Shaping a minibinder against a Bacillus cereus group protein

The target was a group-specific protein from the Bacillus cereus group, possibly a single domain of it.

Target sequence: MTNELVNECQTYYASAIAERFKNDPRGIKILQSFLEIDTEGTIIGPRSMNKMSIAKQTEILRAVVGYYVDLMYMSCILEIDSSIGSKNSFYALSSLGTEVLEILLGNDEE

Its binding site centred on a helix bearing aromatic and hydrophobic side chains, Y67, Y68, L71, Y73 and M74, around the acidic D70.

The starting binder was a helical miniprotein of 83 residues: PSAEERRAERQARMKEFLRKVGLAEEEAQFVVDVHANAPELSNELIDAIGDIQENAPEGEIKEKILAAAQEYVKRRRAQLAAQ

Structure prediction before any mutation:
């Protein structure tokens, strides 16, 4: 881990980012698309997605998904999965993005 | 990839995105130069689209992002000029 990226992707932004998204159904749907869920609704684990797959999964317009994904990448919520050699980038939740989504999914705590 | 390579990729993608929404080349480069990490700008851009109706046309989203980016450039230039 480098000092330069620690400032960019530090986890202290997670609650602020989650607060931004909690009233944004499209943003939440897009974040959730990075979690593979079985037929019983159980989260299997994270997965990589490209913009087209996200649009199909969420039923959000491809162009809108593109804007969200690009902004989430620039804010360190997403990272590029370079293990997939494709001209269409695949993205995955970063550690920050995972924390954001955990807060969003856990906001109904009691 | 190295931390430096990841930063360079993020900066390249940021410039590409800003150019795509309509920001001029020199303005997009200015943003990259003054904002090595983009969490503040990215939050402002996300906020700009958060006020758009869910069924808003794509062009409205693009225009909102462009306007917010242009305002950011204007604000940052004024700040730097005052130093």
């Amino acid at each position: 881990m480098t000092n330069e990226l620690v400032n960019e992707c530090q986890t202290y932004y997670a609650s602020a980012i989650a607060e931004r998204f909690k009233n944004d159904p499209r943003g939440i749907k897009i974040l959730q698309s990075f979690l593979e869920i079985d037929t019983e609704g159980t989260i299997i684990g994270p997965r990589s997605m490209n913009k087209m797959s996200i649009a199909k999964q969420t039923e959000i317009l491809r162009a809108v998904v593109g804007y969200y994904v690009d902004l989430m990448y620039m804010s360190c919520i997403l990272e590029i999965d370079s293990s997939i050699g494709s001209k269409n980038s695949f993205y995955a939740l970063s550690s920050l993005g995972t924390e954001v989504l955990e807060i969003l999914l856990g906001n109904d705590e009691e | 990839p190295s931390a430096e390579e990841r930063r360079a990729e993020r900066q390249a993608r940021m410039k590409e995105f800003l150019r795509k929404v309509g920001l001029a080349e020199e303005e997009a480069q200015f943003v990259v130069d003054v904002h090595a990490n983009a969490p503040e700008l990215s939050n402002e851009l996300i906020d700009a689209i958060g006020d758009i109706q869910e069924n808003a046309p794509e062009g409205e989203i693009k225009e909102k992002i462009l306007a917010a980016a242009q305002e950011y450039v204007k604000r940052r230039r004024a700040q730097l000029a005052a130093q």

Binder R10, R13, M14 and F17 met the site from helix 1, L45, I46 and I49 from helix 3, and E58, I61 and I65 from helix 4. All structures and effects on binding were computed from a model of the interface, and none was measured. Each round altered the best design so far, called the reference.

In round 1, F17L+L45D sharply reduced predicted binding. Binder F17 had rested against target Y67, D70, L71 and M74, and binder L45 against target L71, but the variant could not be placed reliably. Losing an aromatic ring or burying a charge could each have been responsible.

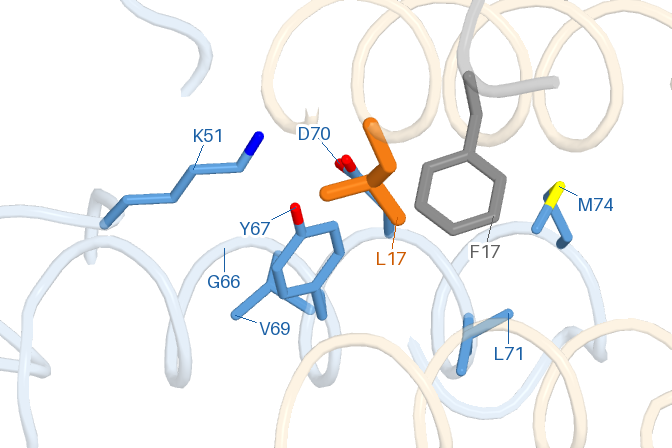
F17L overlaid on the reference pose, with the old side chain gray, the new one orange and target residues, including Y67, D70, L71 and M74, blue. Here and below, any dashes link polar atoms that lie close in one sampled model; some don't hold up in repeat predictions, and the text doesn't count them.

Round 2, P39D+A69I, scored far below the reference. The aspartate reached target Y12, where proline had made no lasting contact, while binder position 69 engaged the target in neither form. These contacts did not explain the loss.

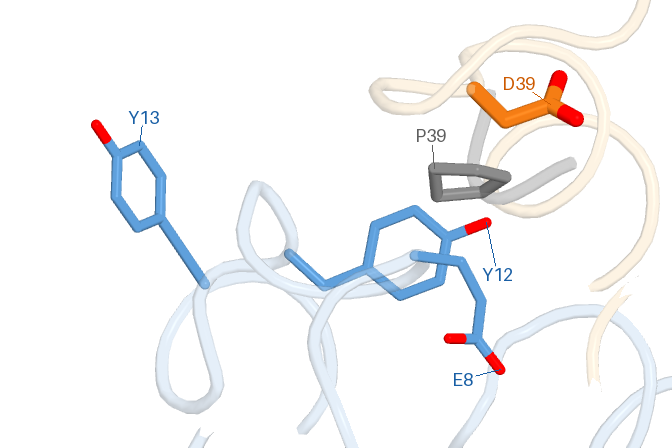
P39D beside target E8, Y12 and Y13.

With K62S in round 3, predicted affinity decreased steeply. Binder K62 had only grazed target Y67, yet the serine variant had no dependable bound position. So faint a contact hardly accounted for this; the lysine may instead have supported helix 4, since serine favors helices less.

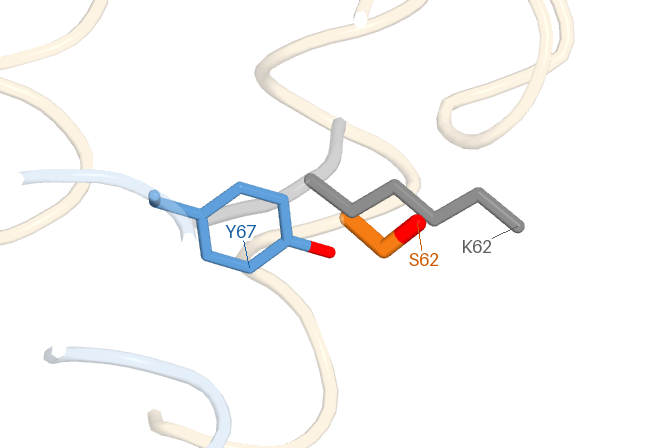
K62S overlaid on the reference pose near target Y67.

Round 4 tried I61K, which was predicted to bind far worse. The isoleucine had nestled against target V64 and Y67, and with lysine the complex became uncertain. A charged group was probably a poor match for this nonpolar patch.

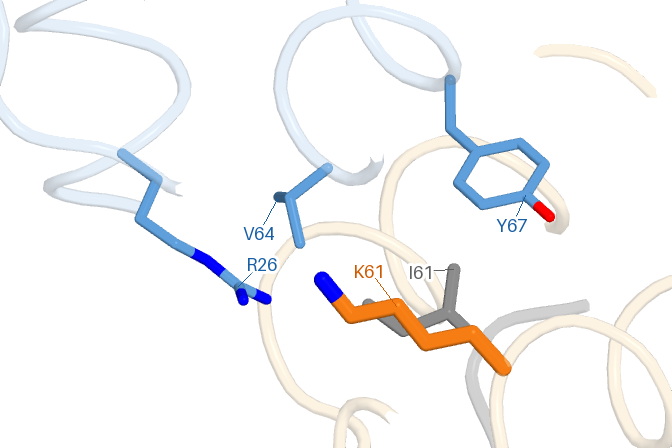
I61K overlaid on the reference pose, with target R26, V64 and Y67.

F17K, in round 5, also scored far below the reference. The ring that had covered target Y67, D70, L71 and M74 was gone, and no convincing arrangement emerged. Lysine could in principle have paired with D70, but this spot apparently needed a broad hydrophobic face more than a complementary charge.

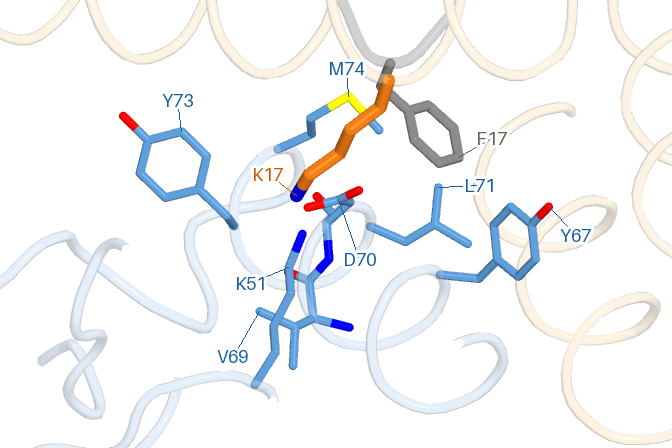
F17K overlaid on the reference pose among target Y67, D70, L71 and M74.

In round 6, R13Y improved predicted binding and became the reference. Arginine had lain against target Y73 and I80 and hydrogen bonded to S89 and Y91. Tyrosine kept a bond to Y91, added one to D70, and fitted against D70, Y73 and M74. Its ring and hydroxyl seemed to suit a patch that mixed greasy surfaces with polar groups.

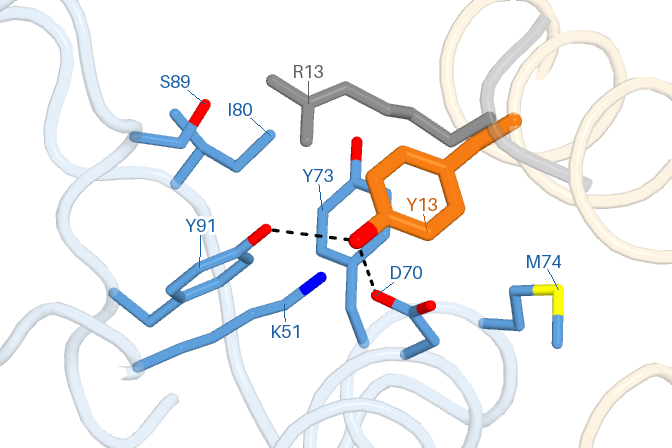
R13Y with target D70, Y73, M74, I80, S89 and Y91.

Round 7, R7Q, left predicted binding essentially unchanged and was not kept. In this reference binder R7 touched target L5 and E8. Glutamine retained only L5, while binder I49 picked up target L71. The positive charge at position 7 appeared dispensable here.

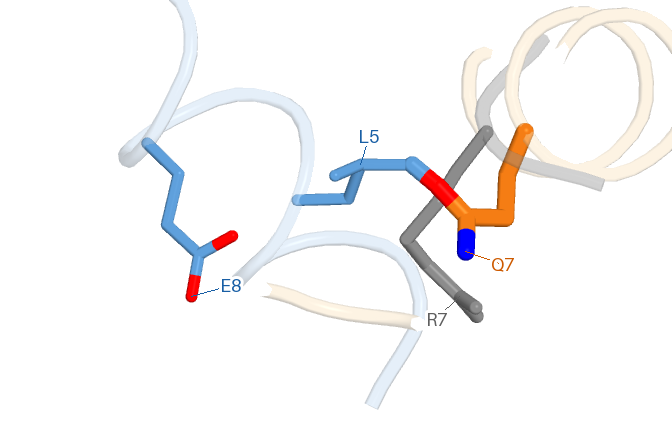
R7Q next to target L5 and E8.

With Q53L in round 8, predicted affinity increased, and the replacement was carried forward. Glutamine had merely brushed target R26. Leucine settled against target Y67, Y68 and L71, with backbone hydrogen bonding to R26 and Y68. The binder also shifted: its Y13, H35 and N43 gained packing against target Y91, E8 and Y12, respectively, while its F17 and L45 left target L71 and its I46 left target R20. Covering the hydrophobic cluster likely helped, although the shift may have contributed too.

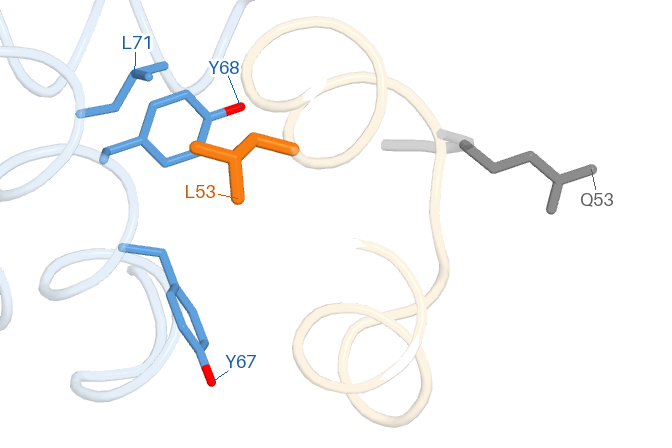
Q53L with target Y67, Y68 and L71, the earlier binder overlaid on the new pose.

Round 9, I65V, scored about level with the reference, which stayed in place. Valine, one carbon smaller, no longer held steady contact with target Y67, suggesting that this contact contributed little.

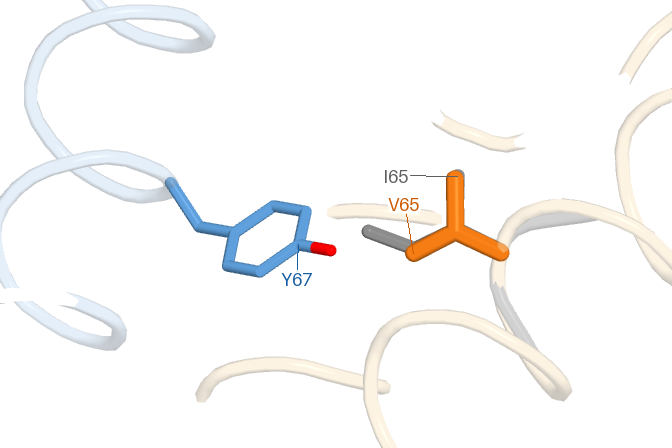
I65V beside target Y67.

R10V in round 10 was predicted to bind about as well as the reference and was not adopted. Arginine had hydrogen bonded to the backbone of target Y73 and L78 and leaned on Y73 and C76. Valine kept only the packing against Y73, which apparently sufficed.

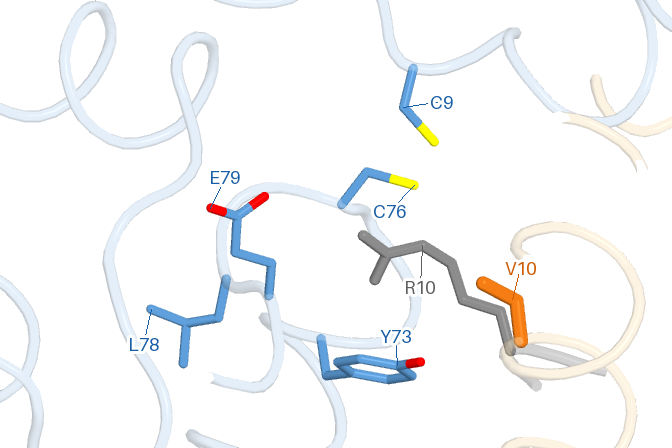
R10V near target Y73, C76 and L78.

In round 11, H35Y greatly reduced predicted binding. Histidine had touched target E8, whereas tyrosine hydrogen bonded to the backbone of target M74. The binder moved, gaining a salt bridge from its E54 to target R26, but its P39, N43 and I49 lost hold of target E8, Y12 and L71, respectively. The new polar links seemingly did not repay the lost packing.

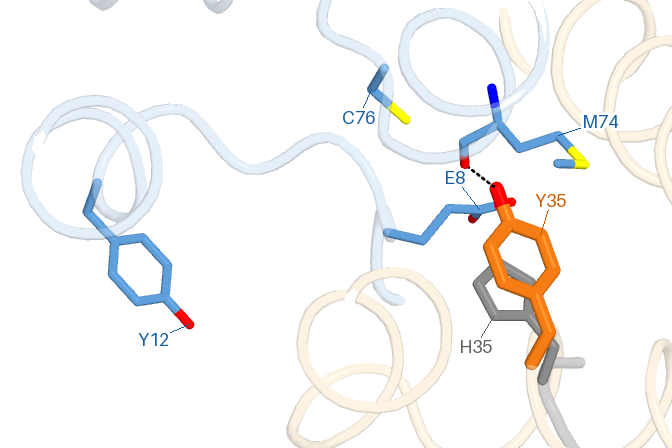
H35Y with target E8, Y12, M74 and C76.

Round 12, H35Y+I46F, scored above the reference and replaced it. Binder I46 had reached only target L71, but phenylalanine spanned Y12, L71, M74 and S75. Binder Y35 kept the histidine's contact with target E8, added Y12 and bonded to the M74 backbone, and binder P39 gained a backbone hydrogen bond with target Y12. Comparison with round 11 showed that I46F rescued the design carrying Y35, perhaps by filling space so that both rings could seat. I46F was never tried alone, so the tyrosine's share of the gain remained unknown.

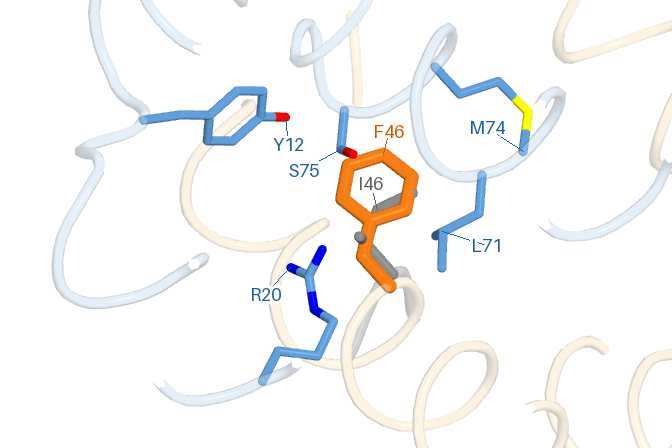
I46F among target Y12, R20, L71, M74 and S75.

With R7F+F46N in round 13, predicted affinity decreased. At binder position 7, phenylalanine still touched target E8 but lost the salt bridge to it and the contacts with V6. Binder N46 retained only target L71. The hydrogen bonds from binder Y35 and P39 also vanished, though binder S42 formed one with target Y12. Losing the ring at position 46 was a plausible cause, but the two replacements could not be separated.

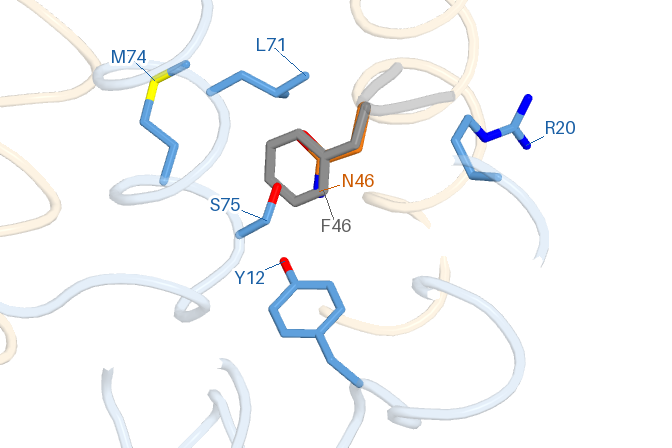
F46N with target Y12, R20, L71, M74 and S75.

Round 14, E58D, was predicted to bind worse. Glutamate had lain along target L61 and V64; aspartate made no persistent contact, and the binder sat differently. Because the charge was conserved, the shorter reach was a likely cause.

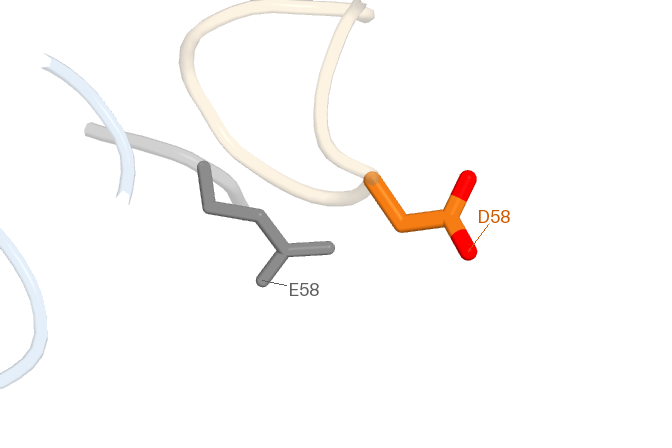
E58D with the earlier binder overlaid on the new pose and no target residue near enough to draw.

R10A, in round 15, scored far below the reference. Arginine had contacted target C9, Y73 and C76 and bonded to the backbone of Y73 and L78, whereas the alanine variant could not be positioned with confidence. Since valine had been tolerated, the position may have needed some bulk more than charge, although valine was tested on an earlier reference.

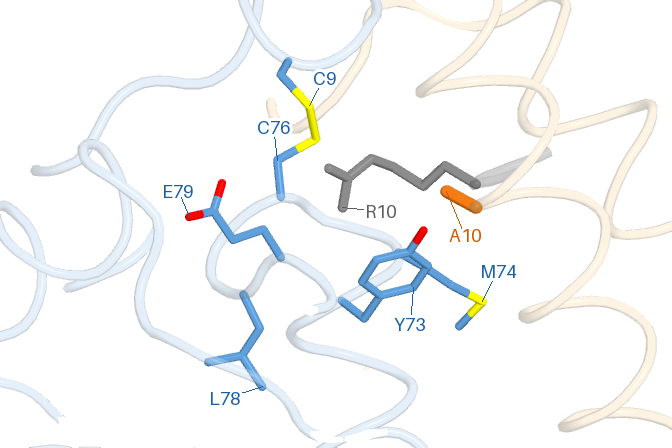
R10A overlaid on the reference pose near target C9, Y73, C76 and L78.

In round 16, F17L+E58H strongly reduced predicted binding. Binder F17 had covered target Y67, D70 and M74, and binder E58 had met target L61 and V64; the variant yielded no trustworthy complex. This echoed the earlier losses on replacing F17, but the histidine could also have done harm.

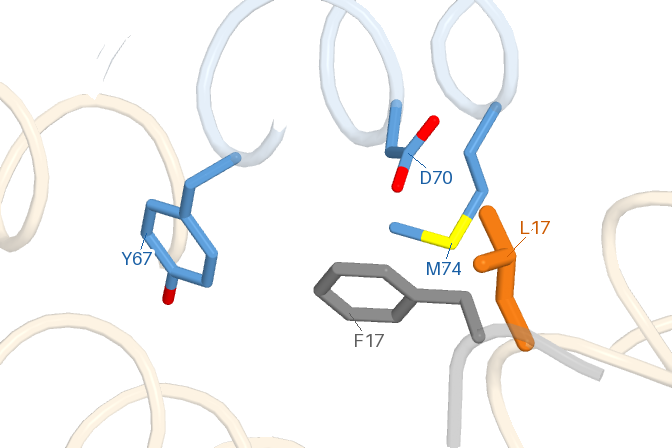
F17L beside target Y67, D70 and M74.

Round 17, A56L+E58M, was predicted to bind much worse. Binder position 56, in a loop, made no stable target contact before or after. Methionine met target A63, V64 and Y67 where glutamate had met L61 and V64, and binder P39 lost touch with target T11. These modest changes did not explain so large a drop.

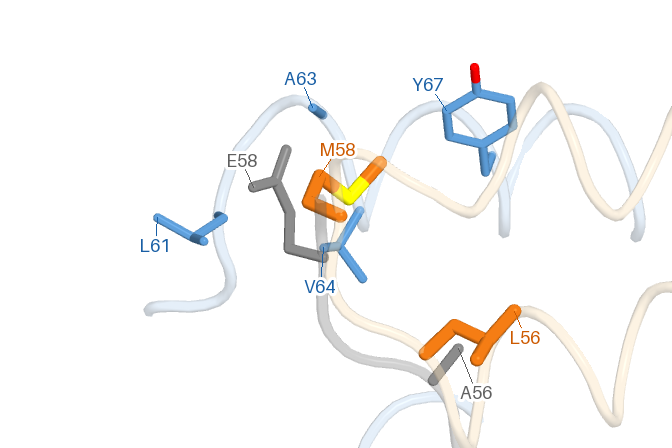
A56L+E58M with target L61, A63, V64 and Y67.

The best design was therefore that of round 12, carrying R13Y+H35Y+I46F+Q53L. It scored far above the start, and its interface was predicted with confidence.

Final sequence: PSAEERRAERQAYMKEFLRKVGLAEEEAQFVVDVYANAPELSNELFDAIGDILENAPEGEIKEKILAAAQEYVKRRRAQLAAQ

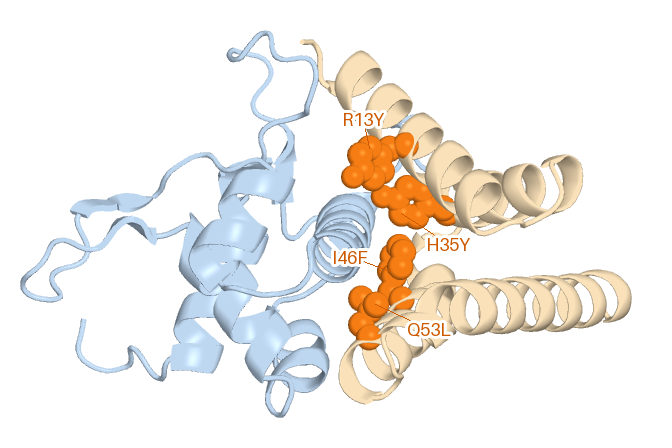
The whole final complex, with the target pale blue, the binder pale orange and the side chains that differ from the start as orange spheres.

Overall, the predictions favored covering the target's Y67 to S75 stretch with large aromatic and hydrophobic side chains. On binder helix 1, that meant phenylalanine at 17, a tyrosine at 13 able both to pack and to hydrogen bond with target D70 and Y91, and more bulk than alanine at 10. On helix 3, it meant leucine at 53 against target Y67, Y68 and L71, and phenylalanine at 46 bridging target Y12 and M74, with tyrosine at binder position 35 favored only alongside F46. On helix 4, isoleucine at 61 and glutamate at 58 were best retained. Binder positions 7 and 65 tolerated mild replacements.

The predictions disfavored lysine at the binder's hydrophobic positions 17 and 61, the shortening replacements R10A, E58D and K62S, and new polar contacts obtained at the cost of existing packing.